# Reading a minibinder's interface with a CENP-V/GFA domain

The target is a CENP-V/GFA domain-containing protein from saccharomyceta.

Target sequence: MSYSGSCVCGQVKFTLEGEPEACLVCYCPDCRKGSGHLGQILAQYNSKNLKINDKDNLLTEYIINKTQSGKPKKKYFCSACGCTTHTVPMAANGEISYVRHTLIDGDFSSLLPTSSIFDDEKEKVTSCKKSEFY

Starting minibinder sequence: GLSPAERAEMRKNAAAIRTMLGILERSDDGGSQALFRRFSRAFRAASGVGEPQRRRRALHEVERELIKAML

This is the structural model for those sequences.
């Protein structure tokens, strides 16, 4: 199965080969701030299965050094529209990419998250039970 | 017992853990090796839980904690 997606302005495009190994929401402060939402959706892919088409060289790297692993993680975003496409933790030597699979232009309903991490951070900013926000 | 969907989910969780552990094992740095040792023990323990629903939940938790630790 192959999926195609793009940033908000459409200029950074990507394809994903196969199914993700995990789909989750991360509620850590970095993901909350980076998304402007309570958390950030992540689909775990082997990095070799993520292909970027960025003809105008708009995809930009921001390095986060303070991490749980003690190794950097690289956040990738479009410099034209600000849209984050994926994050690459160097704890896994760049071999794993966490993709924002809601950027898929087709049907992504089979890729909806089934778990979450850093739930205690979510609880600090919301007291909602299921069905009110998520 | 586990439903067919729960069994498939559990297999997927286990496969995801094995993938991450394989990457950590091949790494030469001490931090990755420490994660590999910690989570290999956790994975073996979760896999050995006899009650199927408890095993499914334990494997899910190992996967979540490993992803957290890499991020």
């Amino acid at each position: 199965m192959s999926y195609s997606g793009s940033c908000v302005c459409g200029q950074v495009k990507f394809t994903l080969e196969g199914e993700p190994e995990a789909c989750l929401v991360c509620y850590c402060p970095d993901c909350r701030k980076g998304s402007g939402h309570l958390g950030q959706i992540l689909a775990q892919y082997n990095s070799k299965n993520l292909k970027i088409n960025d003809k105008d060289n708009l995809l930009t790297e921001y390095i986060i050094n303070k991490t749980q692993s003690g190794k950097p993680k690289k956040k990738y975003f479009c410099s034209a529209c600000g849209c984050t496409t994926h994050t690459v933790p160097m704890a896994a030597n760049g071999e794993i990419s966490y993709v924002r699979h809601t950027l898929i232009d087709g049907d992504f309903s089979s890729l909806l998250p089934t778990s979450s991490i850093f739930d205690d951070e979510k609880e600090k900013v919301t007291s909602c039970k299921k069905s009110e926000f998520y | 017992g586990l439903s067919p969907a729960e069994r498939a989910e559990m297999r997927k969780n286990a496969a995801a853990i094995r993938t991450m552990l394989g990457i950590l094992e091949r790494s030469d740095d001490g931090g990755s090796q420490a994660l590999f040792r910690r989570f290999s023990r956790a994975f073996r323990a979760a896999s050995g839980v006899g009650e199927p629903q408890r095993r499914r939940r334990a494997l899910h938790e190992v996967e979540r904690e490993l992803i957290k630790a890499m991020l």

Every structure and every change in binding described here is computed rather than measured.

## Helix 1 and the loop that follows

What's the likely effect of making R26L and D29P together in the starting binder, our baseline?

Result: Likely a loss in binding. The binder's R26, on helix 1, forms a salt bridge with the target's E95, and its loop residue D29 forms another with the target's K71. Neither replacement is charged or keeps a steady contact. The missing bridges probably explain the loss, though this variant cannot divide the blame.

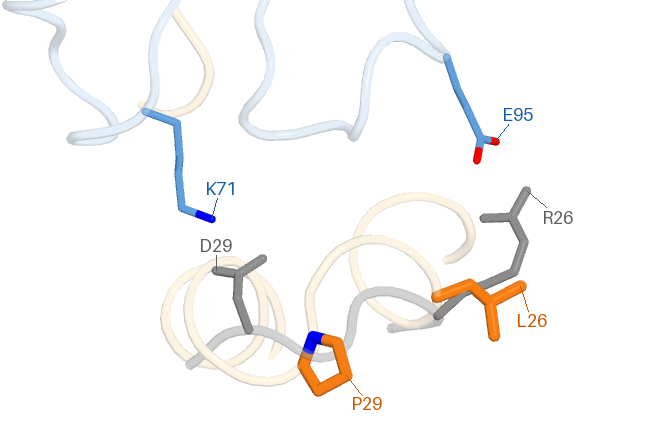
R26L and D29P, with old side chains in gray, new ones in orange, and the target's K71 and E95 in blue. In every panel, a dashed line is a polar contact in that particular model; the text goes by what most predictions agree on, which may be fewer bonds.

Does K12R, on helix 1, compromise recognition of the target?

Result: No, predicted recognition is about the same. Lysine hydrogen-bonds to the backbone of the target's P20 and rests against its E21, whereas arginine only grazes E21. New hydrogen bonds from the binder's S27 and S32 may compensate. The baseline keeps K12.

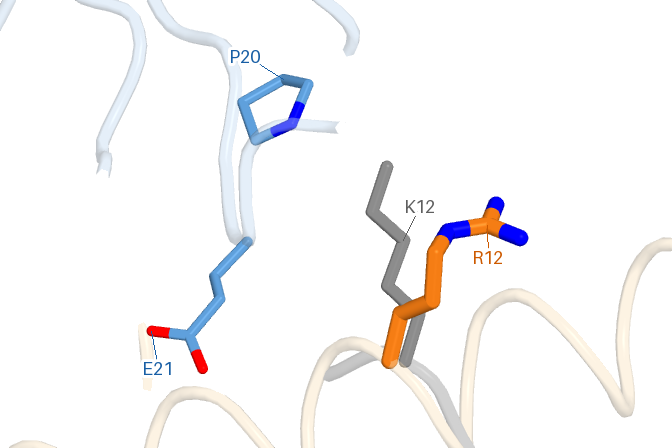
K12R beside the target's P20 and E21.

Would T19R, further along helix 1, be a gain or a loss for binding?

Result: A large predicted gain. Threonine touches and hydrogen-bonds to the target's E21. Arginine forms a salt bridge with that glutamate, lies against the target's N46 and hydrogen-bonds to the backbone of its E95. A long, positive side chain seems well suited to spanning this acidic, polar patch. T19R joins the baseline.

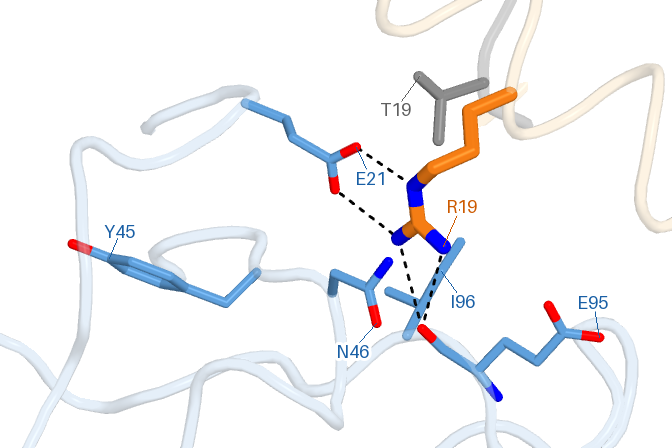
T19R among the target's E21, N46 and E95.

Would the R19M variant hurt the binder's grip on the target?

Result: Yes, it is expected to weaken binding greatly. Methionine reaches the target's E21 and I96, but gives up the salt bridge, the backbone hydrogen bond and the contact with N46. Length alone apparently cannot replace arginine's charged tip, and R19 stays.

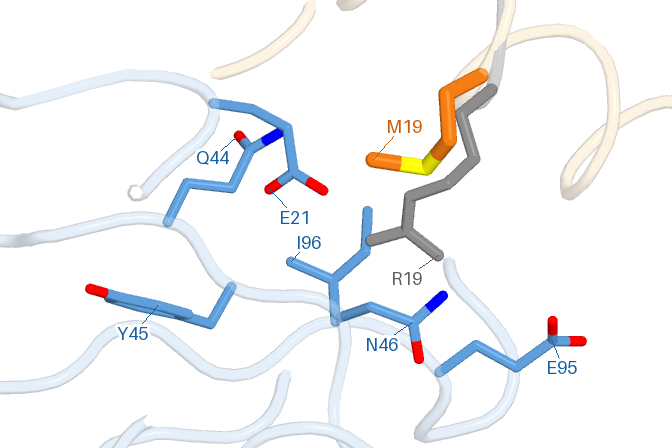
R19M with the target's E21, N46, E95 and I96.

## Helix 3 and the face of helix 1

Do R64S and M70K, both on helix 3, make this a weaker binder?

Result: Yes, far weaker in the prediction. R64 forms a salt bridge with the target's D119, hydrogen-bonds to its S116 backbone and leans on its I117; serine merely brushes I117. Lysine at position 70 trades methionine's nonpolar contacts with the target's A91 and A92 for a hydrogen bond to its Y98. Either mutation could be costly, and neither is kept.

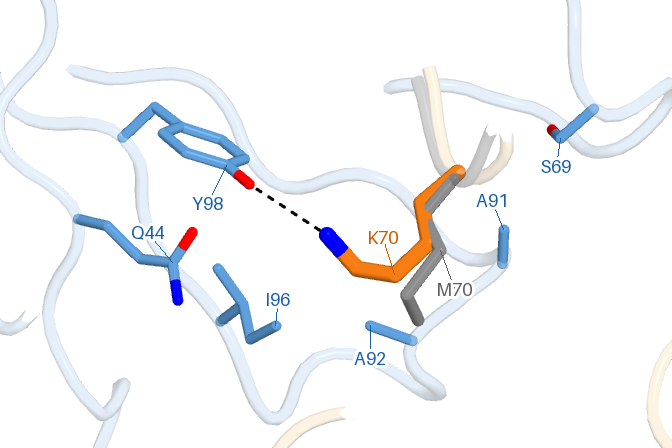
M70K near the target's A91, A92 and Y98.

Might you tell me whether M70H alone makes this a weaker binder?

Result: Yes, it is predicted to be weaker. Histidine keeps the contact with the target's A91, loses A92, and adds P89 and Y98, including a hydrogen bond to the tyrosine. Despite the additions, this largely nonpolar patch may prefer a hydrophobic partner. The baseline retains M70.

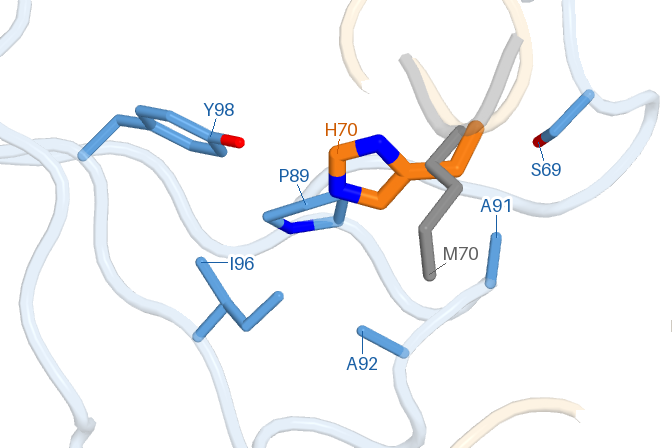
M70H with the target's P89, A91, A92 and Y98.

Back on helix 1, what's the likely effect of A16R?

Result: Likely a large loss in binding. Alanine hardly meets the target's E21, while arginine presses against it and hydrogen-bonds to its backbone. However, the binder's K12 loses its hold on the target's P20 and E21, which suggests that a bulky residue here disturbs its neighbors. A16 stays.

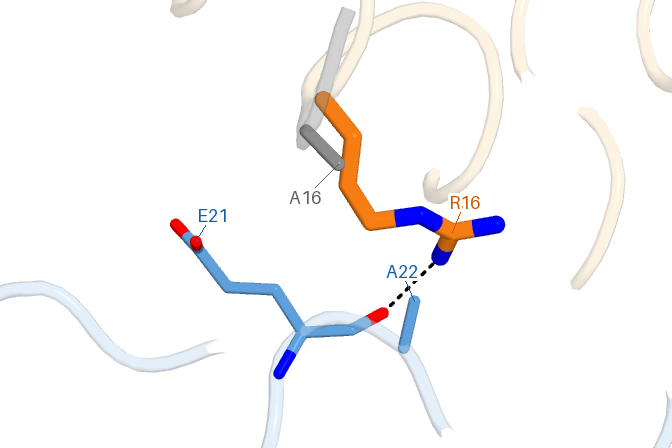
A16R beside the target's E21 and A22.

Do the helix 1 mutations K12M and I23F compromise recognition?

Result: Yes, predicted recognition is badly compromised. Methionine gives up lysine's hydrogen bond to the target's P20 backbone and its contact with E21. Phenylalanine meets the same target residues as isoleucine, A92, E95 and I96, but the binder's M20 loses contact with I96. The ring may fit poorly, though its effect cannot be separated from that of K12M. Both are dropped.

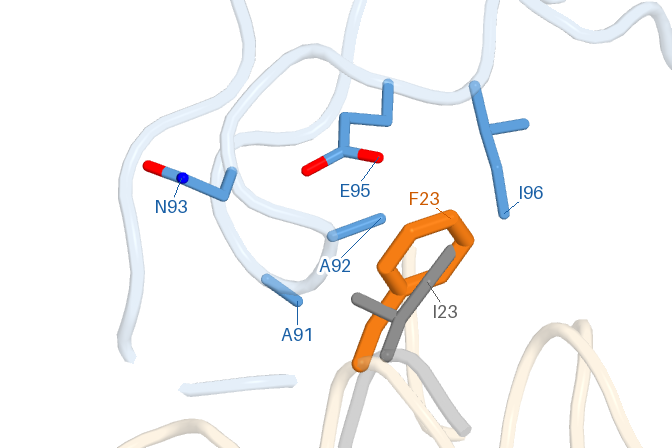
I23F with the target's A92, E95 and I96.

## The binder's C-terminal end

Would L71H, at the binder's last residue, be a gain or a loss for binding?

Result: Neither one, by prediction. Leucine lies against the target's P89 and Y98; histidine instead touches its C26 and hydrogen-bonds to its K73. This loop position seems able to exchange nonpolar contacts for polar ones at little cost. The baseline is unchanged.

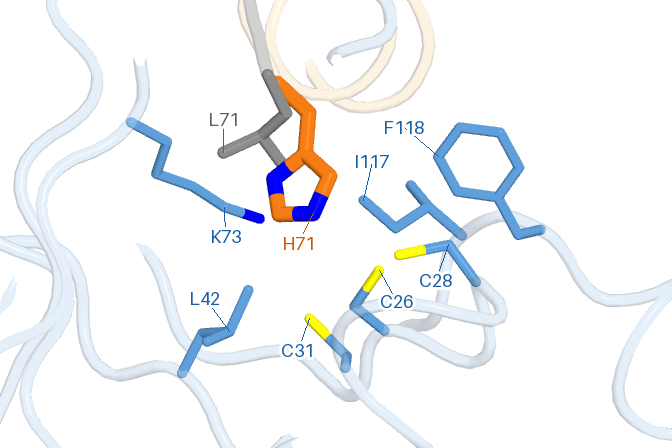
L71H near the target's C26, L42 and K73.

Would the K68V variant, on helix 3, loosen the binder's grip?

Result: No, binding is expected to hold steady. Both side chains sit against the target's I117 and F118, so lysine's hydrocarbon stem probably matters more here than its charge. The baseline keeps K68.

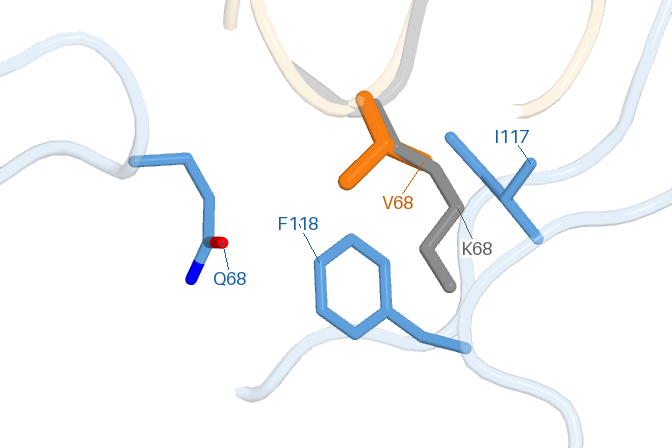
K68V beside the target's I117 and F118.

## The binder's positions 23 and 29

Does I23Y, on helix 1, make this a weaker binder?

Result: Yes, modelled binding is far weaker. Tyrosine adds hydrogen bonds to the target's E21 and N46 but loses isoleucine's contact with A92. Meanwhile, the binder's R19 lets go of the target's N46 and E95 backbone. The tyrosine appears to intrude on the site that arginine uses, and it is not kept.

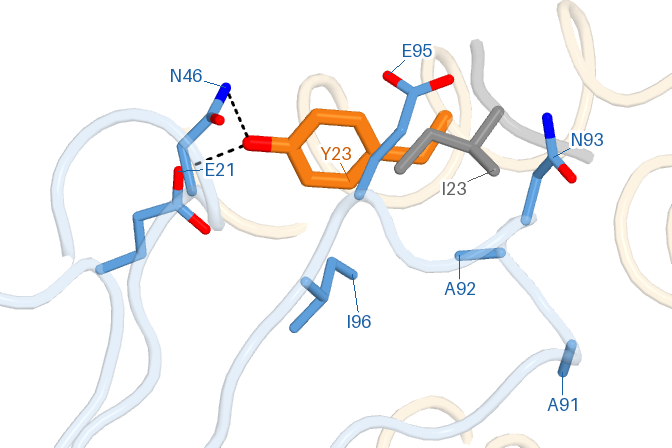
I23Y among the target's E21, N46, A92, E95 and I96.

Could you tell me whether I23V weakens binding?

Result: Yes, the prediction is a weaker binder. Valine, one carbon smaller, still touches the target's A92 and E95 but no longer reaches its I96. Taken with the aromatic variants, this suggests a site that suits isoleucine's size and shape. I23 stays.

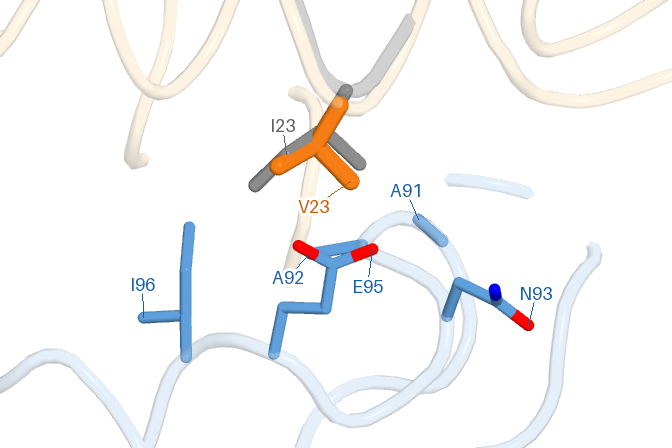
I23V with the target's A92, E95 and I96.

What's the likely effect of D29S, in the loop after helix 1?

Result: Likely a loss in binding. Neutral serine cannot keep aspartate's salt bridge and scarcely reaches the target's K71. The binder's S32 and M70 lose contacts too. Both replacements tried at position 29 are consistent with a preference for negative charge, and D29 stays.

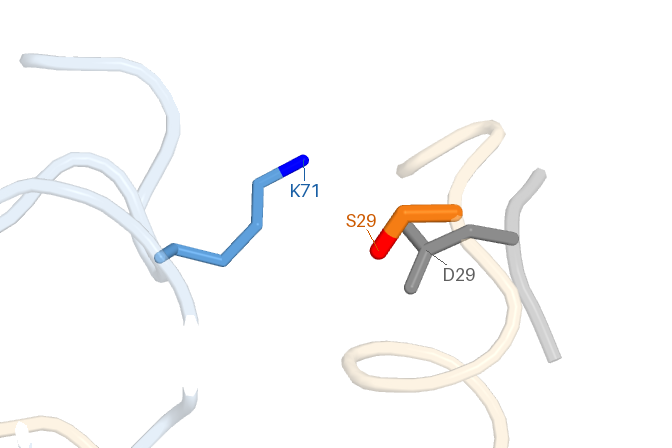
D29S beside the target's K71.

## Across helices 1 and 3 and the tail

Do K68R and L71S together compromise recognition?

Result: No, predicted recognition is essentially unaffected. Arginine keeps the contacts with the target's I117 and F118 and adds a salt bridge to its D120. Serine replaces leucine's nonpolar contacts with backbone hydrogen bonds to the target's Q68 and S69. The effects may cancel or may both be small, and neither mutation is carried forward.

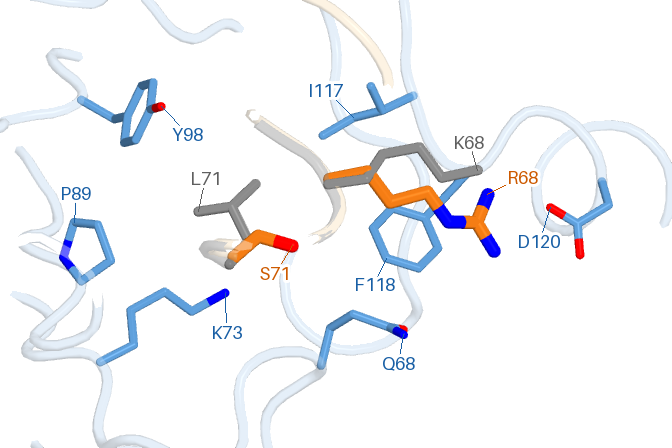
K68R and L71S with the target's Q68, P89, Y98, I117, F118 and D120.

Would R19G, on helix 1, be a gain or a loss for binding?

Result: A large predicted loss. Glycine has no side chain to maintain arginine's contacts with the target's E21, N46 and E95, and it also tends to destabilize helices. As with methionine, losing arginine's polar interactions is a likely cause. R19 stays.

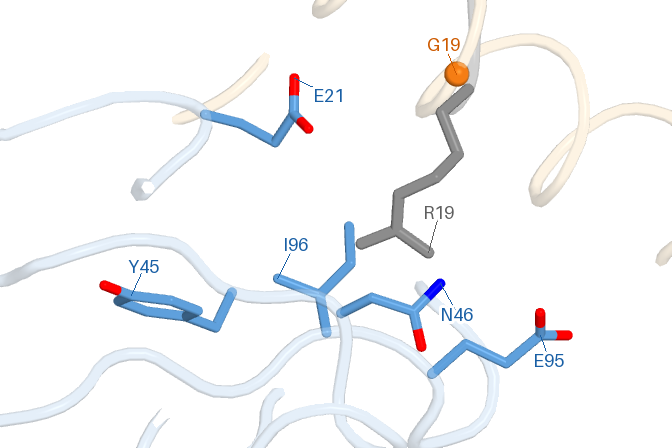
R19G with the target's E21, N46 and E95.

Would the E63W variant, on helix 3, hurt the binder's grip?

Result: No, predicted binding holds steady. Glutamate only skims the target's E21 and A22, whereas tryptophan settles against its A22 and S115. The binder's I67 loses contact with the target's Y98, perhaps offsetting the added surface. Tryptophan is not adopted.

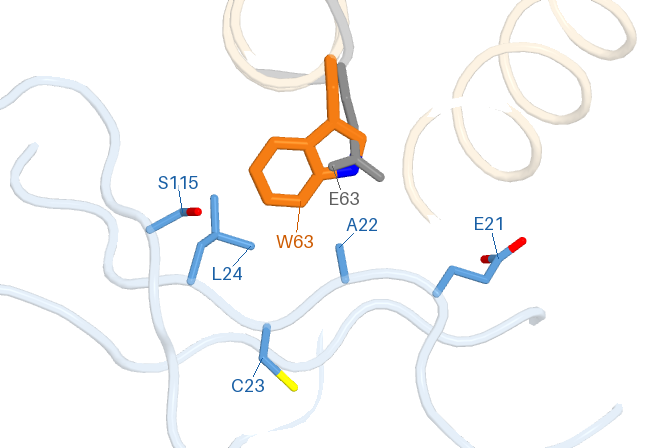
E63W near the target's E21, A22 and S115.

Do E63L and L71Q together make this a weaker binder?

Result: No, a stronger one is predicted. Leucine at position 63 grazes the target's E21 and A22 just as glutamate does. Glutamine at position 71 gives up firm contact with the target's P89 and Y98 for scattered light touches. These contacts do not explain the gain. Removing a negative charge near the target's E21 might help, but E63W does that without benefit, and neither mutation is tested alone. Both join the baseline.

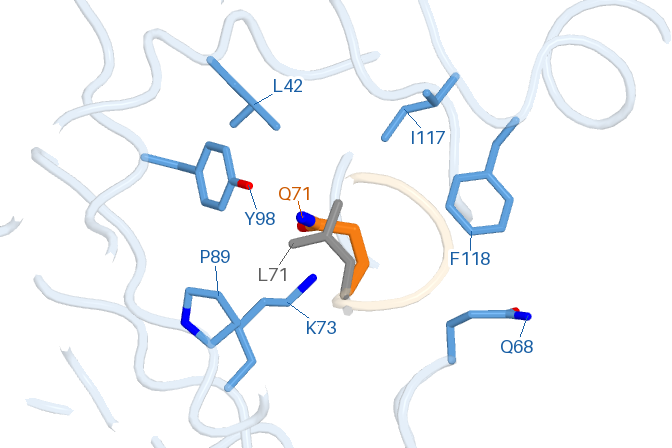
L71Q among the target's L42, Q68, K73, P89 and Y98.

I wonder whether you can tell me if K68R with M70F, on helix 3, weakens binding.

Result: Not weaker, just about equivalent in the prediction. Arginine preserves lysine's contacts with the target's I117 and F118. Phenylalanine covers the target's A91 and A92, as methionine does, and adds I96. That fits a preference for hydrophobic residues at position 70, but the baseline takes neither mutation.

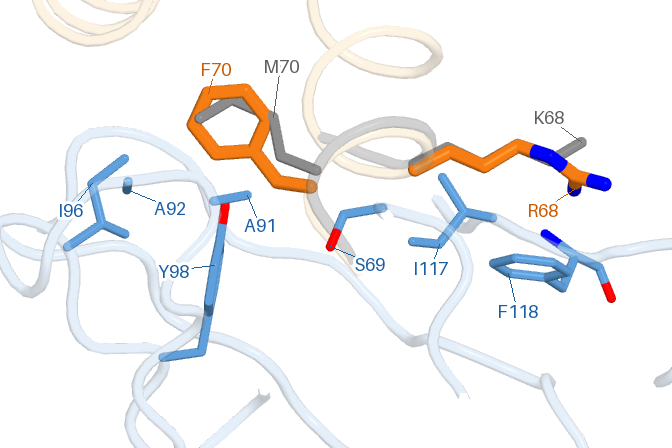
K68R and M70F with the target's A91, A92, I96, I117 and F118.

What's the likely effect of A16R on helix 1 of the current baseline?

Result: Likely a large loss in binding, again. Where alanine makes almost no contact, arginine forms a salt bridge with the target's E21 and hydrogen-bonds to its P20 and E21 backbone. This time the binder's R19 loses the target's N46 and E95. In both settings, the new contacts seem to come at a neighbor's expense. A16 stays.

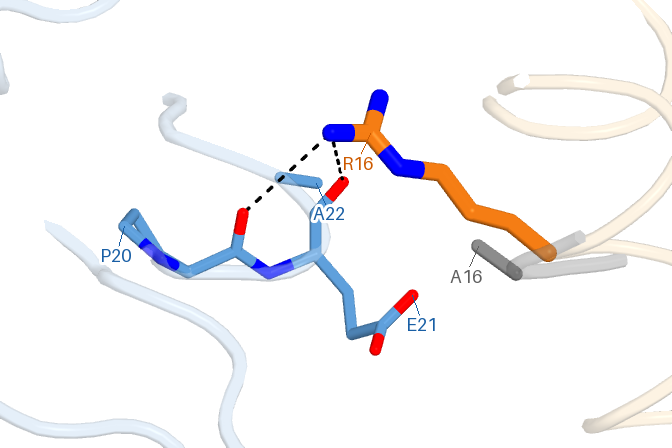
A16R beside the target's P20, E21 and A22.

## The whole interface

The best design carries T19R, E63L and L71Q. It is predicted to bind far better than the start, and its interface is modelled with confidence.

Final sequence: GLSPAERAEMRKNAAAIRRMLGILERSDDGGSQALFRRFSRAFRAASGVGEPQRRRRALHEVLRELIKAMQ

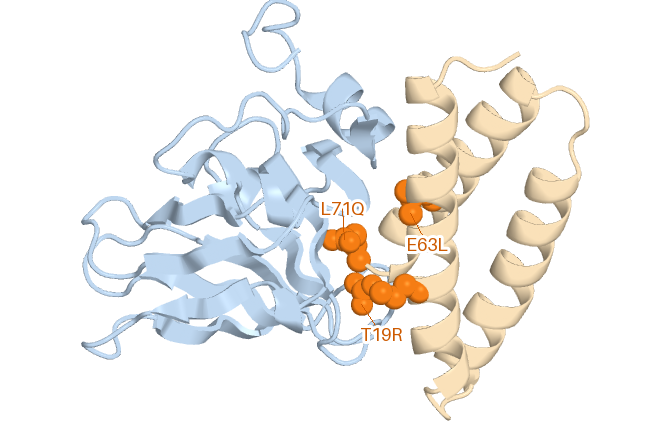
The final complex, with the target in pale blue, the binder in pale orange, and side chains that differ from the start as orange spheres.

What does this target want from a binder? On helix 1, the predictions favor arginine at position 19, reaching the target's E21, N46 and E95. They also favor a small residue at 16 and isoleucine at 23, against the target's A92 and I96. In the loop, they favor an acidic residue at 29, opposite the target's K71. The binder's K12 and R26 offer positive charges near the target's glutamates, though their individual value is less certain.

On helix 3, the predictions favor a hydrophobic residue at 70, over the target's A91 and A92. The best design also keeps R64 paired with the target's D119, and I67, never varied, against its L24 and Y98. Position 68 accepts several side chains that offer hydrocarbon to the target's I117 and F118. Positions 63 and 71 are tolerant, with leucine and glutamine favored as a pair.

The predictions argue against removing the charge at 19 or 29, putting a polar residue at 70, shrinking or enlarging 23, and placing arginine at 16. A new hydrogen bond or salt bridge is no assurance of better predicted binding, especially when a neighbor loses its own contacts.